User: The target is a carrier domain-containing protein from Actinomycetes: MAGHQPVNADVTAEEILAGLTDFFATATAGNTPGPDEDYFALGLVNSLLALELVAHVERRFGIEVAVEDLDLDNFRTMHRVTAFVLRKRSAGIP

The starting design is a 66-residue minibinder: SREELERRRRRRERFERLAAELIRKLEAAGRTELAELVRRWRERARAKSEAAGEESILRFLEELAQ

A model of the two together, with the target as the first chain:
Amino acid sequence: MAGHQPVNADVTAEEILAGLTDFFATATAGNTPGPDEDYFALGLVNSLLALELVAHVERRFGIEVAVEDLDLDNFRTMHRVTAFVLRKRSAGIP
Amino acid sequence: SREELERRRRRRERFERLAAELIRKLEAAGRTELAELVRRWRERARAKSEAAGEESILRFLEELAQ
């Protein structure tokens, strides 16, 4: 694959989780959910913040959230988002 | 069948309405980057003509409109 992206270094689950923790720490003024806490059910994430999360994930981890990926179950907890990002990065590697 | 075509038409109309409403709300709030994200999803769903893709977006948009 003739990619021009120098940021194809492997990203670990720990790095993804840390980035998500930073996102929520900023977005919720320190009210960061635990990694298995469903932040939609807790009322921590409204529709606007959900879109911000998706945009952040795309930018921070260099992936595209496709129409087929639009299932809130992919995004309900930080661990689920981490697994989703790992799957998307693996699918993009030949 | 004509019944299936009519169901697809209604689903597409609802999808277009919900997407347009969300885009308008995001632009009114000054969130142009997020509006472009939703526009990208709408454009990709339109290009696919795929009922499953439209259903996924509809569910996501309905949850967001809550």

What is the site like?

Model: On the target, L48, L51, V54, V67, L70, L72 and F75 form a hydrophobic surface, bordered by polar S47, acidic E52, E58, E64, E68 and D71, and basic R59. The binder meets it with three helices. Every structure and outcome here comes from a predictive model, not from measurement.

User: The first round swaps the binder's R to K at position 40, K to L at 48 and F to V at 60. What happens?

Model: R40 pairs with target E58 and bonds to the V65 backbone, K48 grazes target E68, and F60 rests on target L70 and L72. The variant is predicted to bind far worse. No reliable pose emerges, and no single swap can be blamed.

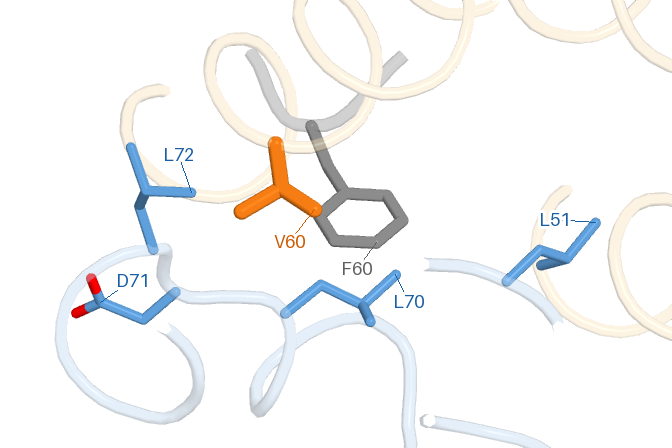
F to V at position 60 near target L70 and L72, with old side chains gray, new ones orange and target residues blue. These views use one predicted model apiece and draw its polar contacts as dashes; the text follows the consensus of the predictions, so the two can differ.

User: And A to S at position 19, R to H at 31 and I to V at 57?

Model: A19 has no lasting contact, R31 forms a salt bridge with target E52, and I57 touches target V67 and L70. Together these swaps are predicted to be highly advantageous, and this becomes the current lead. H31 lies against target L48, V57 keeps both contacts and S19 stays clear. Covering L48 may help, but the credit cannot be divided.

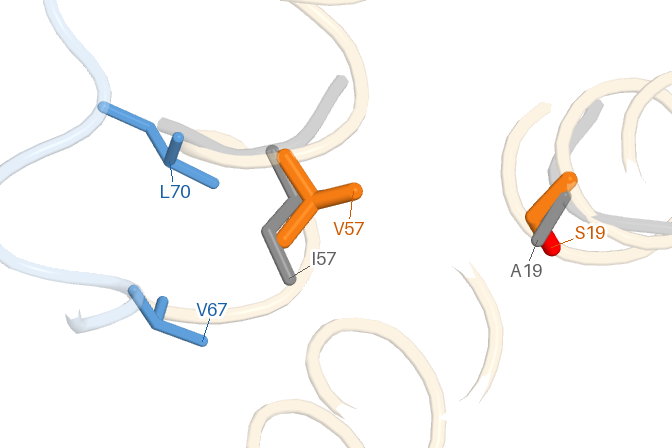
I to V at position 57 and A to S at 19, with target V67 and L70.

User: What about A to L at position 45?

Model: A45, in the second helix, sits against target V67. The swap is predicted to be strongly deleterious. L45 only brushes V67, and binder E33 loses its salt bridge with target R59, so the added bulk may displace the helix.

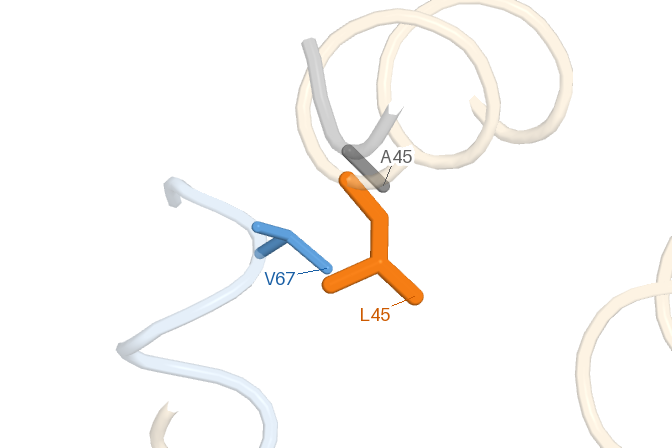
A to L at position 45, beside target V67.

User: Take F to I at position 60, E to M at 63 and L to G at 64.

Model: In the third helix, F60 touches target L70, D71, L72 and F75, E63 touches target L72, and L64 covers target S47, A50 and L51. This design is predicted to bind much more weakly. I60 keeps only L72, M63 meets target F40, and G64 hardly reaches S47. Shrinking two hydrophobic side chains probably leaves the surface underfilled.

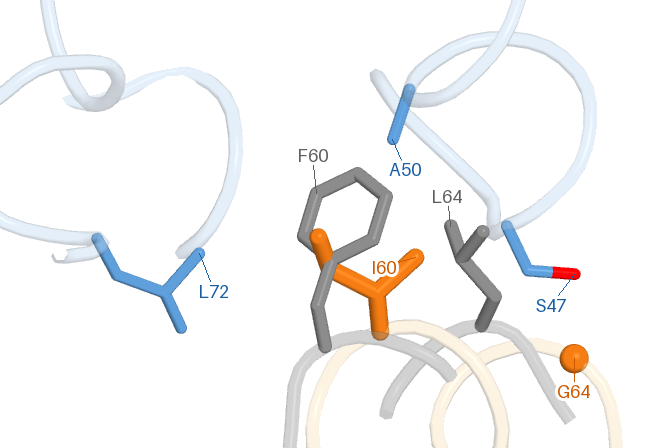
F to I at position 60 and L to G at 64 near target S47, A50 and L72, with the old binder overlaid on the new pose.

User: How does L to H at position 34 fare?

Model: L34 lies against target L51 and E52. With histidine, the design is predicted to bind far worse. H34 keeps both neighbors and adds target L48, so lost contacts are not the explanation. A polar ring may be costly to bury between leucines.

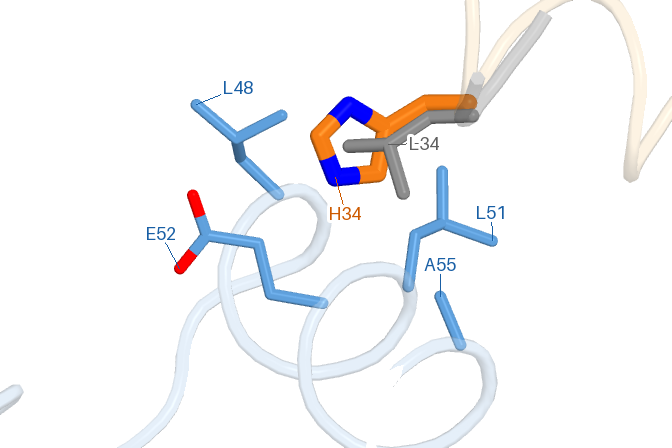
L to H at position 34, with target L48, L51 and E52.

User: Suppose L to H at position 37, A to Y at 45 and L to R at 64?

Model: These residues touch target V54, V67 and the S47, A50 and L51 patch, respectively. The set is predicted to be severely damaging, leaving no dependable pose. Polarity and charge on hydrophobic surface could be responsible, as could crowding.

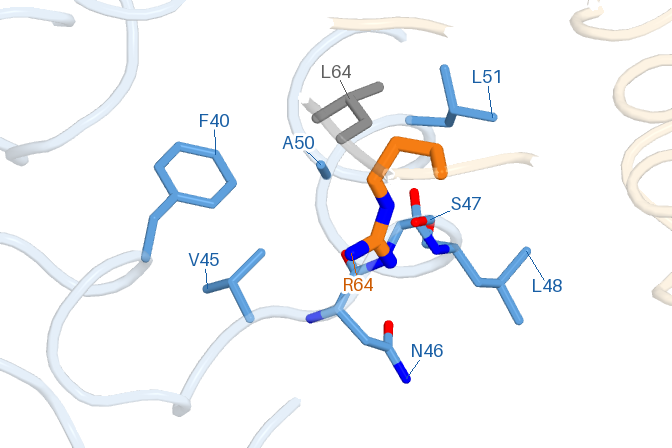
L to R at position 64 near target S47, A50 and L51, with the variant overlaid on the earlier pose.

User: And L to I at position 64?

Model: L64 covers target S47, A50 and L51, and its backbone hydrogen-bonds to S47. The variant is predicted to bind more tightly and becomes the current lead. I64 keeps those neighbors, with a backbone-to-backbone bond to S47. Its different branching may seat the helix end more snugly.

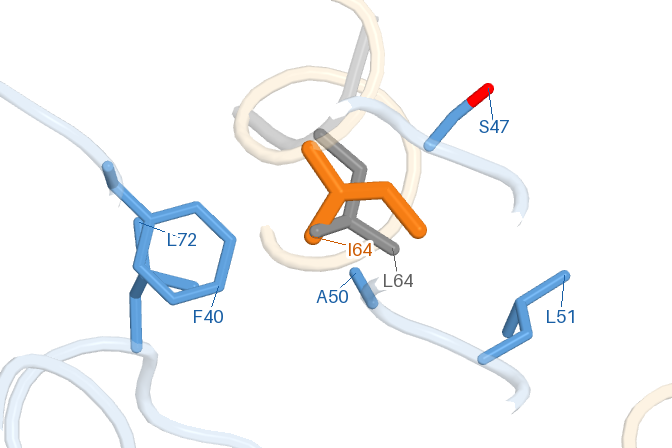
L to I at position 64, with target S47, A50 and L51.

User: What does F to W at position 60 do?

Model: F60 nestles among target L70, L72 and F75. Tryptophan is predicted to be very damaging. It keeps L72 but trades L70 and F75 for target A50 and L51, suggesting that the larger ring cannot settle in the same place.

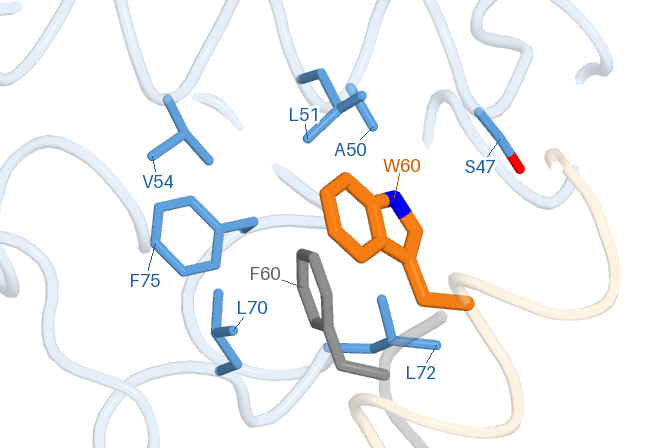
F to W at position 60, among target A50, L51, L70, L72 and F75.

User: How about R to M at position 40?

Model: R40 forms salt bridges with target E58 and E64 and a hydrogen bond to the V65 backbone. The design is predicted to bind much more weakly. M40 finds no stable partner, and binder W41 also loses its bond to V65. Methionine offers neither charge nor hydrogen-bond donors, which this acidic edge probably needs.

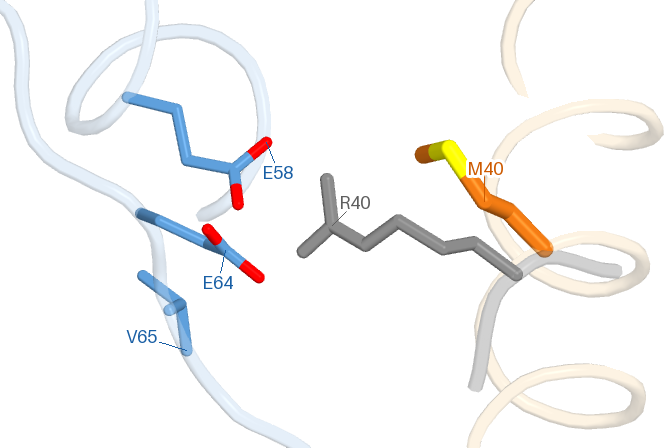
R to M at position 40, with target E58, E64 and V65.

User: Consider R to I at position 40, R to H at 44 and A to I at 45.

Model: R40 holds that same network, R44 pairs with target E64, and A45 touches target V67. The combination is predicted to be strongly deleterious. Neither isoleucine keeps a contact, and H44 just skims V67. Losing R40 may be enough, judging by the previous round.

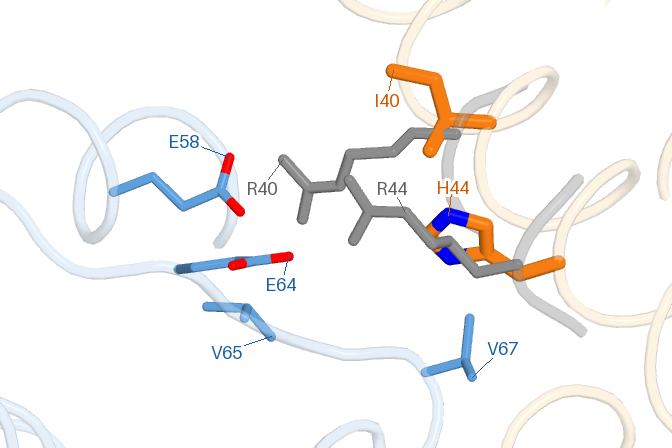
R to I at position 40 and R to H at 44, with target E58, E64, V65 and V67.

User: And L to E at position 34, S to E at 56 and F to L at 60?

Model: L34 touches target L51 and E52, S56 grazes target V67 and L70, and F60 contacts target L70, L72 and F75. The result is predicted to bind far worse. E34 sits near target E52 and E56 near target D71, while L60 shifts to target S47. Charge repulsion and lost packing may both contribute.

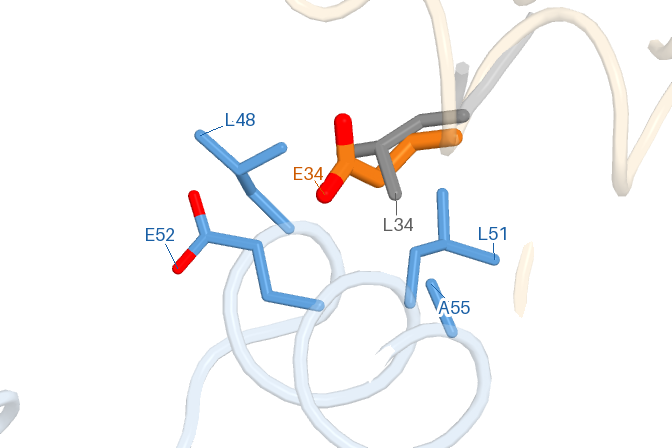
L to E at position 34, with target L51 and E52.

User: What of E to F at position 33, L to Y at 34 and W to Y at 41?

Model: E33 pairs with target R59, and L34 touches target L51 and E52. W41 spans target L51, V54, V67 and L70 and bonds to the V65 backbone. These swaps are predicted to be highly damaging. F33 forfeits the salt bridge, Y34 adds target L48, and Y41 keeps the bond but misses L51 and V54. The smaller ring may leave a gap, though its effect is not isolated.

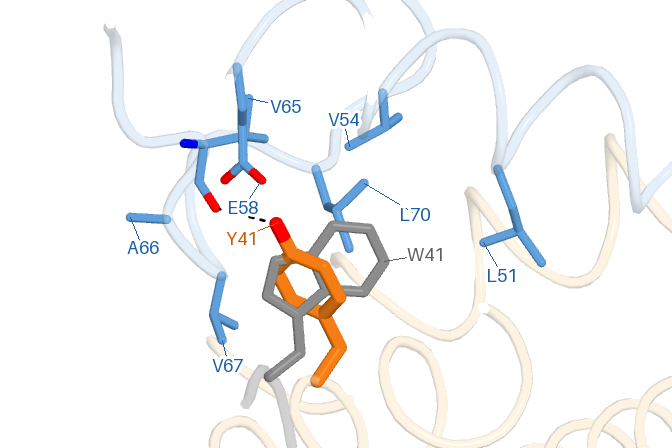
W to Y at position 41, with target L51, V54, V65, V67 and L70.

User: Does S to G at position 49 matter?

Model: S49 sits in a binder loop without regular target contact. The swap is predicted to be beneficial, making this the current lead. G49 also stays clear, but binder L22 gains target L51, and binder K48 replaces A45 against target V67. Glycine may ease the turn between helices, although contacts alone cannot show that.

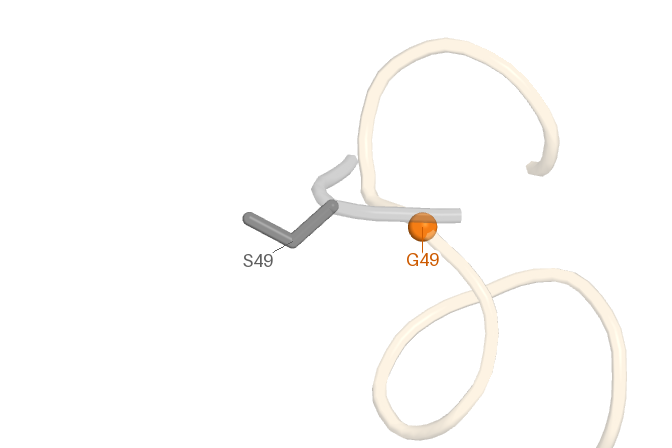
S to G at position 49, with no target residue near enough to draw.

User: And L to F at position 26?

Model: L26, in the first helix, touches target L51. The variant is predicted to bind worse. F26 adds target L48, but binder L22 and V38 lose L51, so the ring probably pushes its neighbors away.

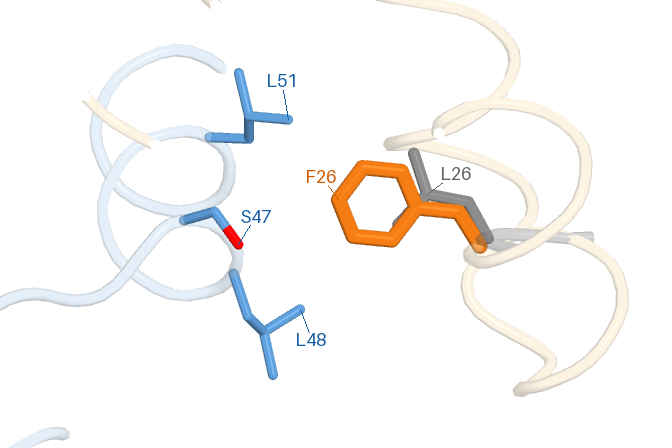
L to F at position 26, with target L48 and L51.

User: Next, S to M at position 1, R to K at 44 and S to A at 56?

Model: S1 is off the interface, R44 pairs with target E64, and S56 brushes target V67 and L70. The set is predicted to be neutral, so the current lead stays. M1 and A56 change no contacts, while K44 and binder R40 both lack the salt bridge to E64, which seems dispensable here.

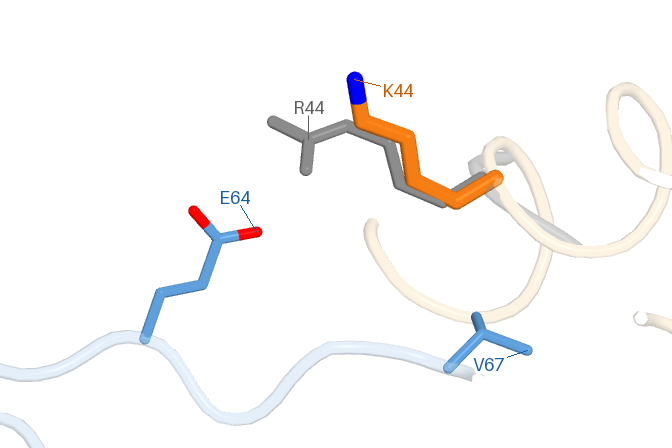
R to K at position 44, with target E64 and V67.

User: What happens with A to W at position 45?

Model: A45 now only skims target V67. With tryptophan, the design is predicted to bind more weakly. W45 rests on V67, but binder K48 loses that contact and binder L37 loses target A55. As with leucine, bulk may shift the helix, though the larger residue costs less here.

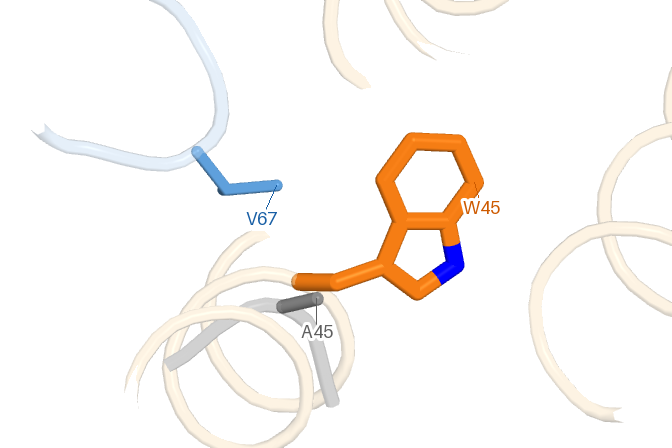
A to W at position 45, beside target V67.

User: And F to H at position 60?

Model: F60 lies against target L70, L72 and F75. Histidine is predicted to be strongly deleterious. It hydrogen-bonds to target S47 but keeps only L72 of the three, and binder R40 loses target E64 and V65. A polar ring apparently cannot replace the hydrophobic fit.

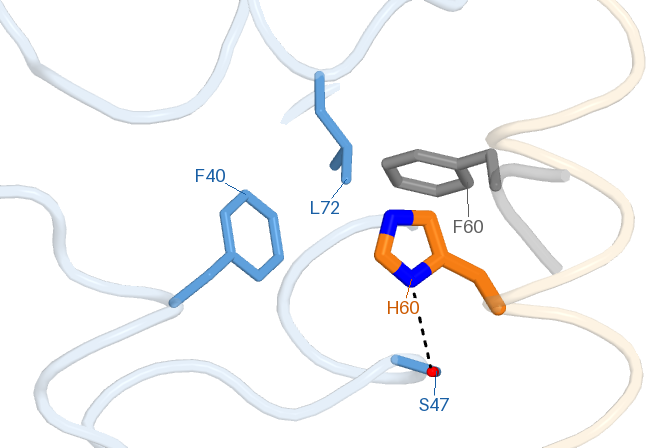
F to H at position 60 near target S47 and L72, with the old binder overlaid on the new pose.

User: How about R to K at position 44, E to T at 50 and S to A at 56?

Model: R44 pairs with target E64, E50 is a loop residue without contacts, and S56 grazes target V67 and L70. These swaps are predicted to be tolerated, with no real gain, and are not kept. T50 stays clear, A56 behaves like serine, and K44 again gives up E64 for a faint touch on V67, suggesting a peripheral role.

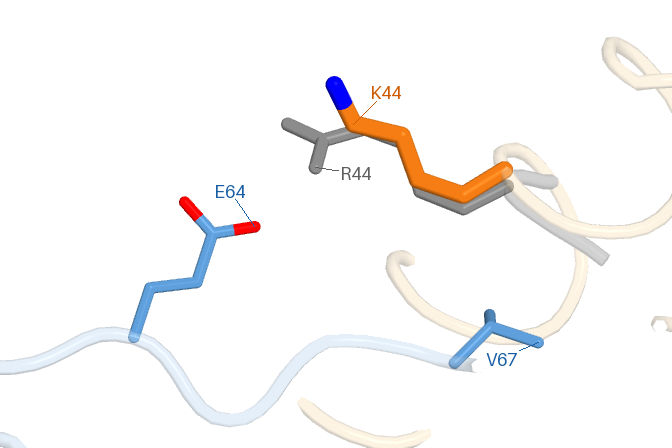
R to K at position 44, near target E64 and V67.

User: And V to A at position 38, R to A at 40 and A to S at 45?

Model: V38 touches target L51, R40 engages target E58, E64 and V65, and A45 brushes target V67. The variant is predicted to bind far worse, with no trustworthy pose. Removing R40 is a likely cause, though the other swaps may contribute.

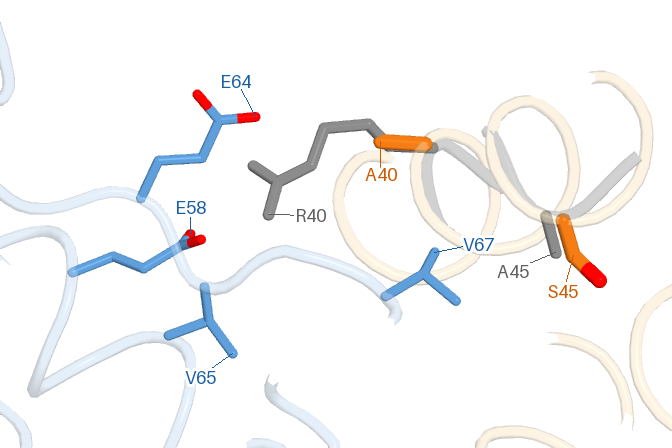
R to A at position 40 and A to S at 45, with target E58, E64, V65 and V67.

User: Which design is best overall, and what does this target want?

Model: The best carries S19, H31, G49, V57 and I64, and is predicted to bind far better than the start, with a confidently modelled interface: SREELERRRRRRERFERLSAELIRKLEAAGHTELAELVRRWRERARAKGEAAGEESVLRFLEEIAQ

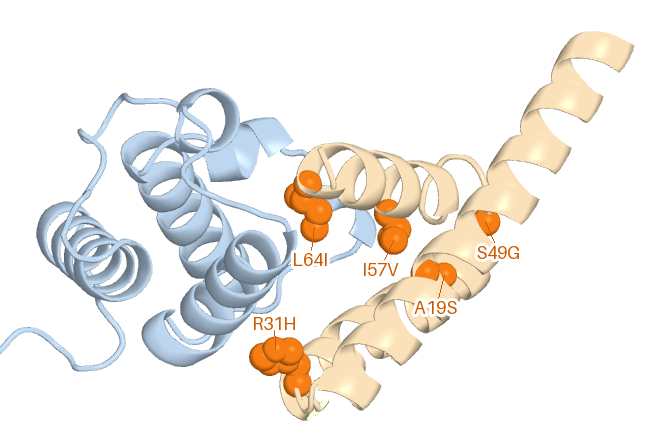
The final complex, with the target pale blue, the binder pale orange and changed side chains as orange spheres.

The predictions favor closely fitted hydrophobic side chains: binder L26, L34 and I64 around target L51, and F60 against target L70, L72 and F75. Binder W41 spans the center, though it is never swapped alone. At the acidic edge they favor binder R40, which reaches target E58 and the V65 backbone, while position 44 tolerates lysine. They also favor a small residue at binder position 45 and glycine at 49.

They disfavor histidine at binder positions 34 and 60, extra bulk at 26, 45 and 60, and probably acidic side chains beside target E52 and D71.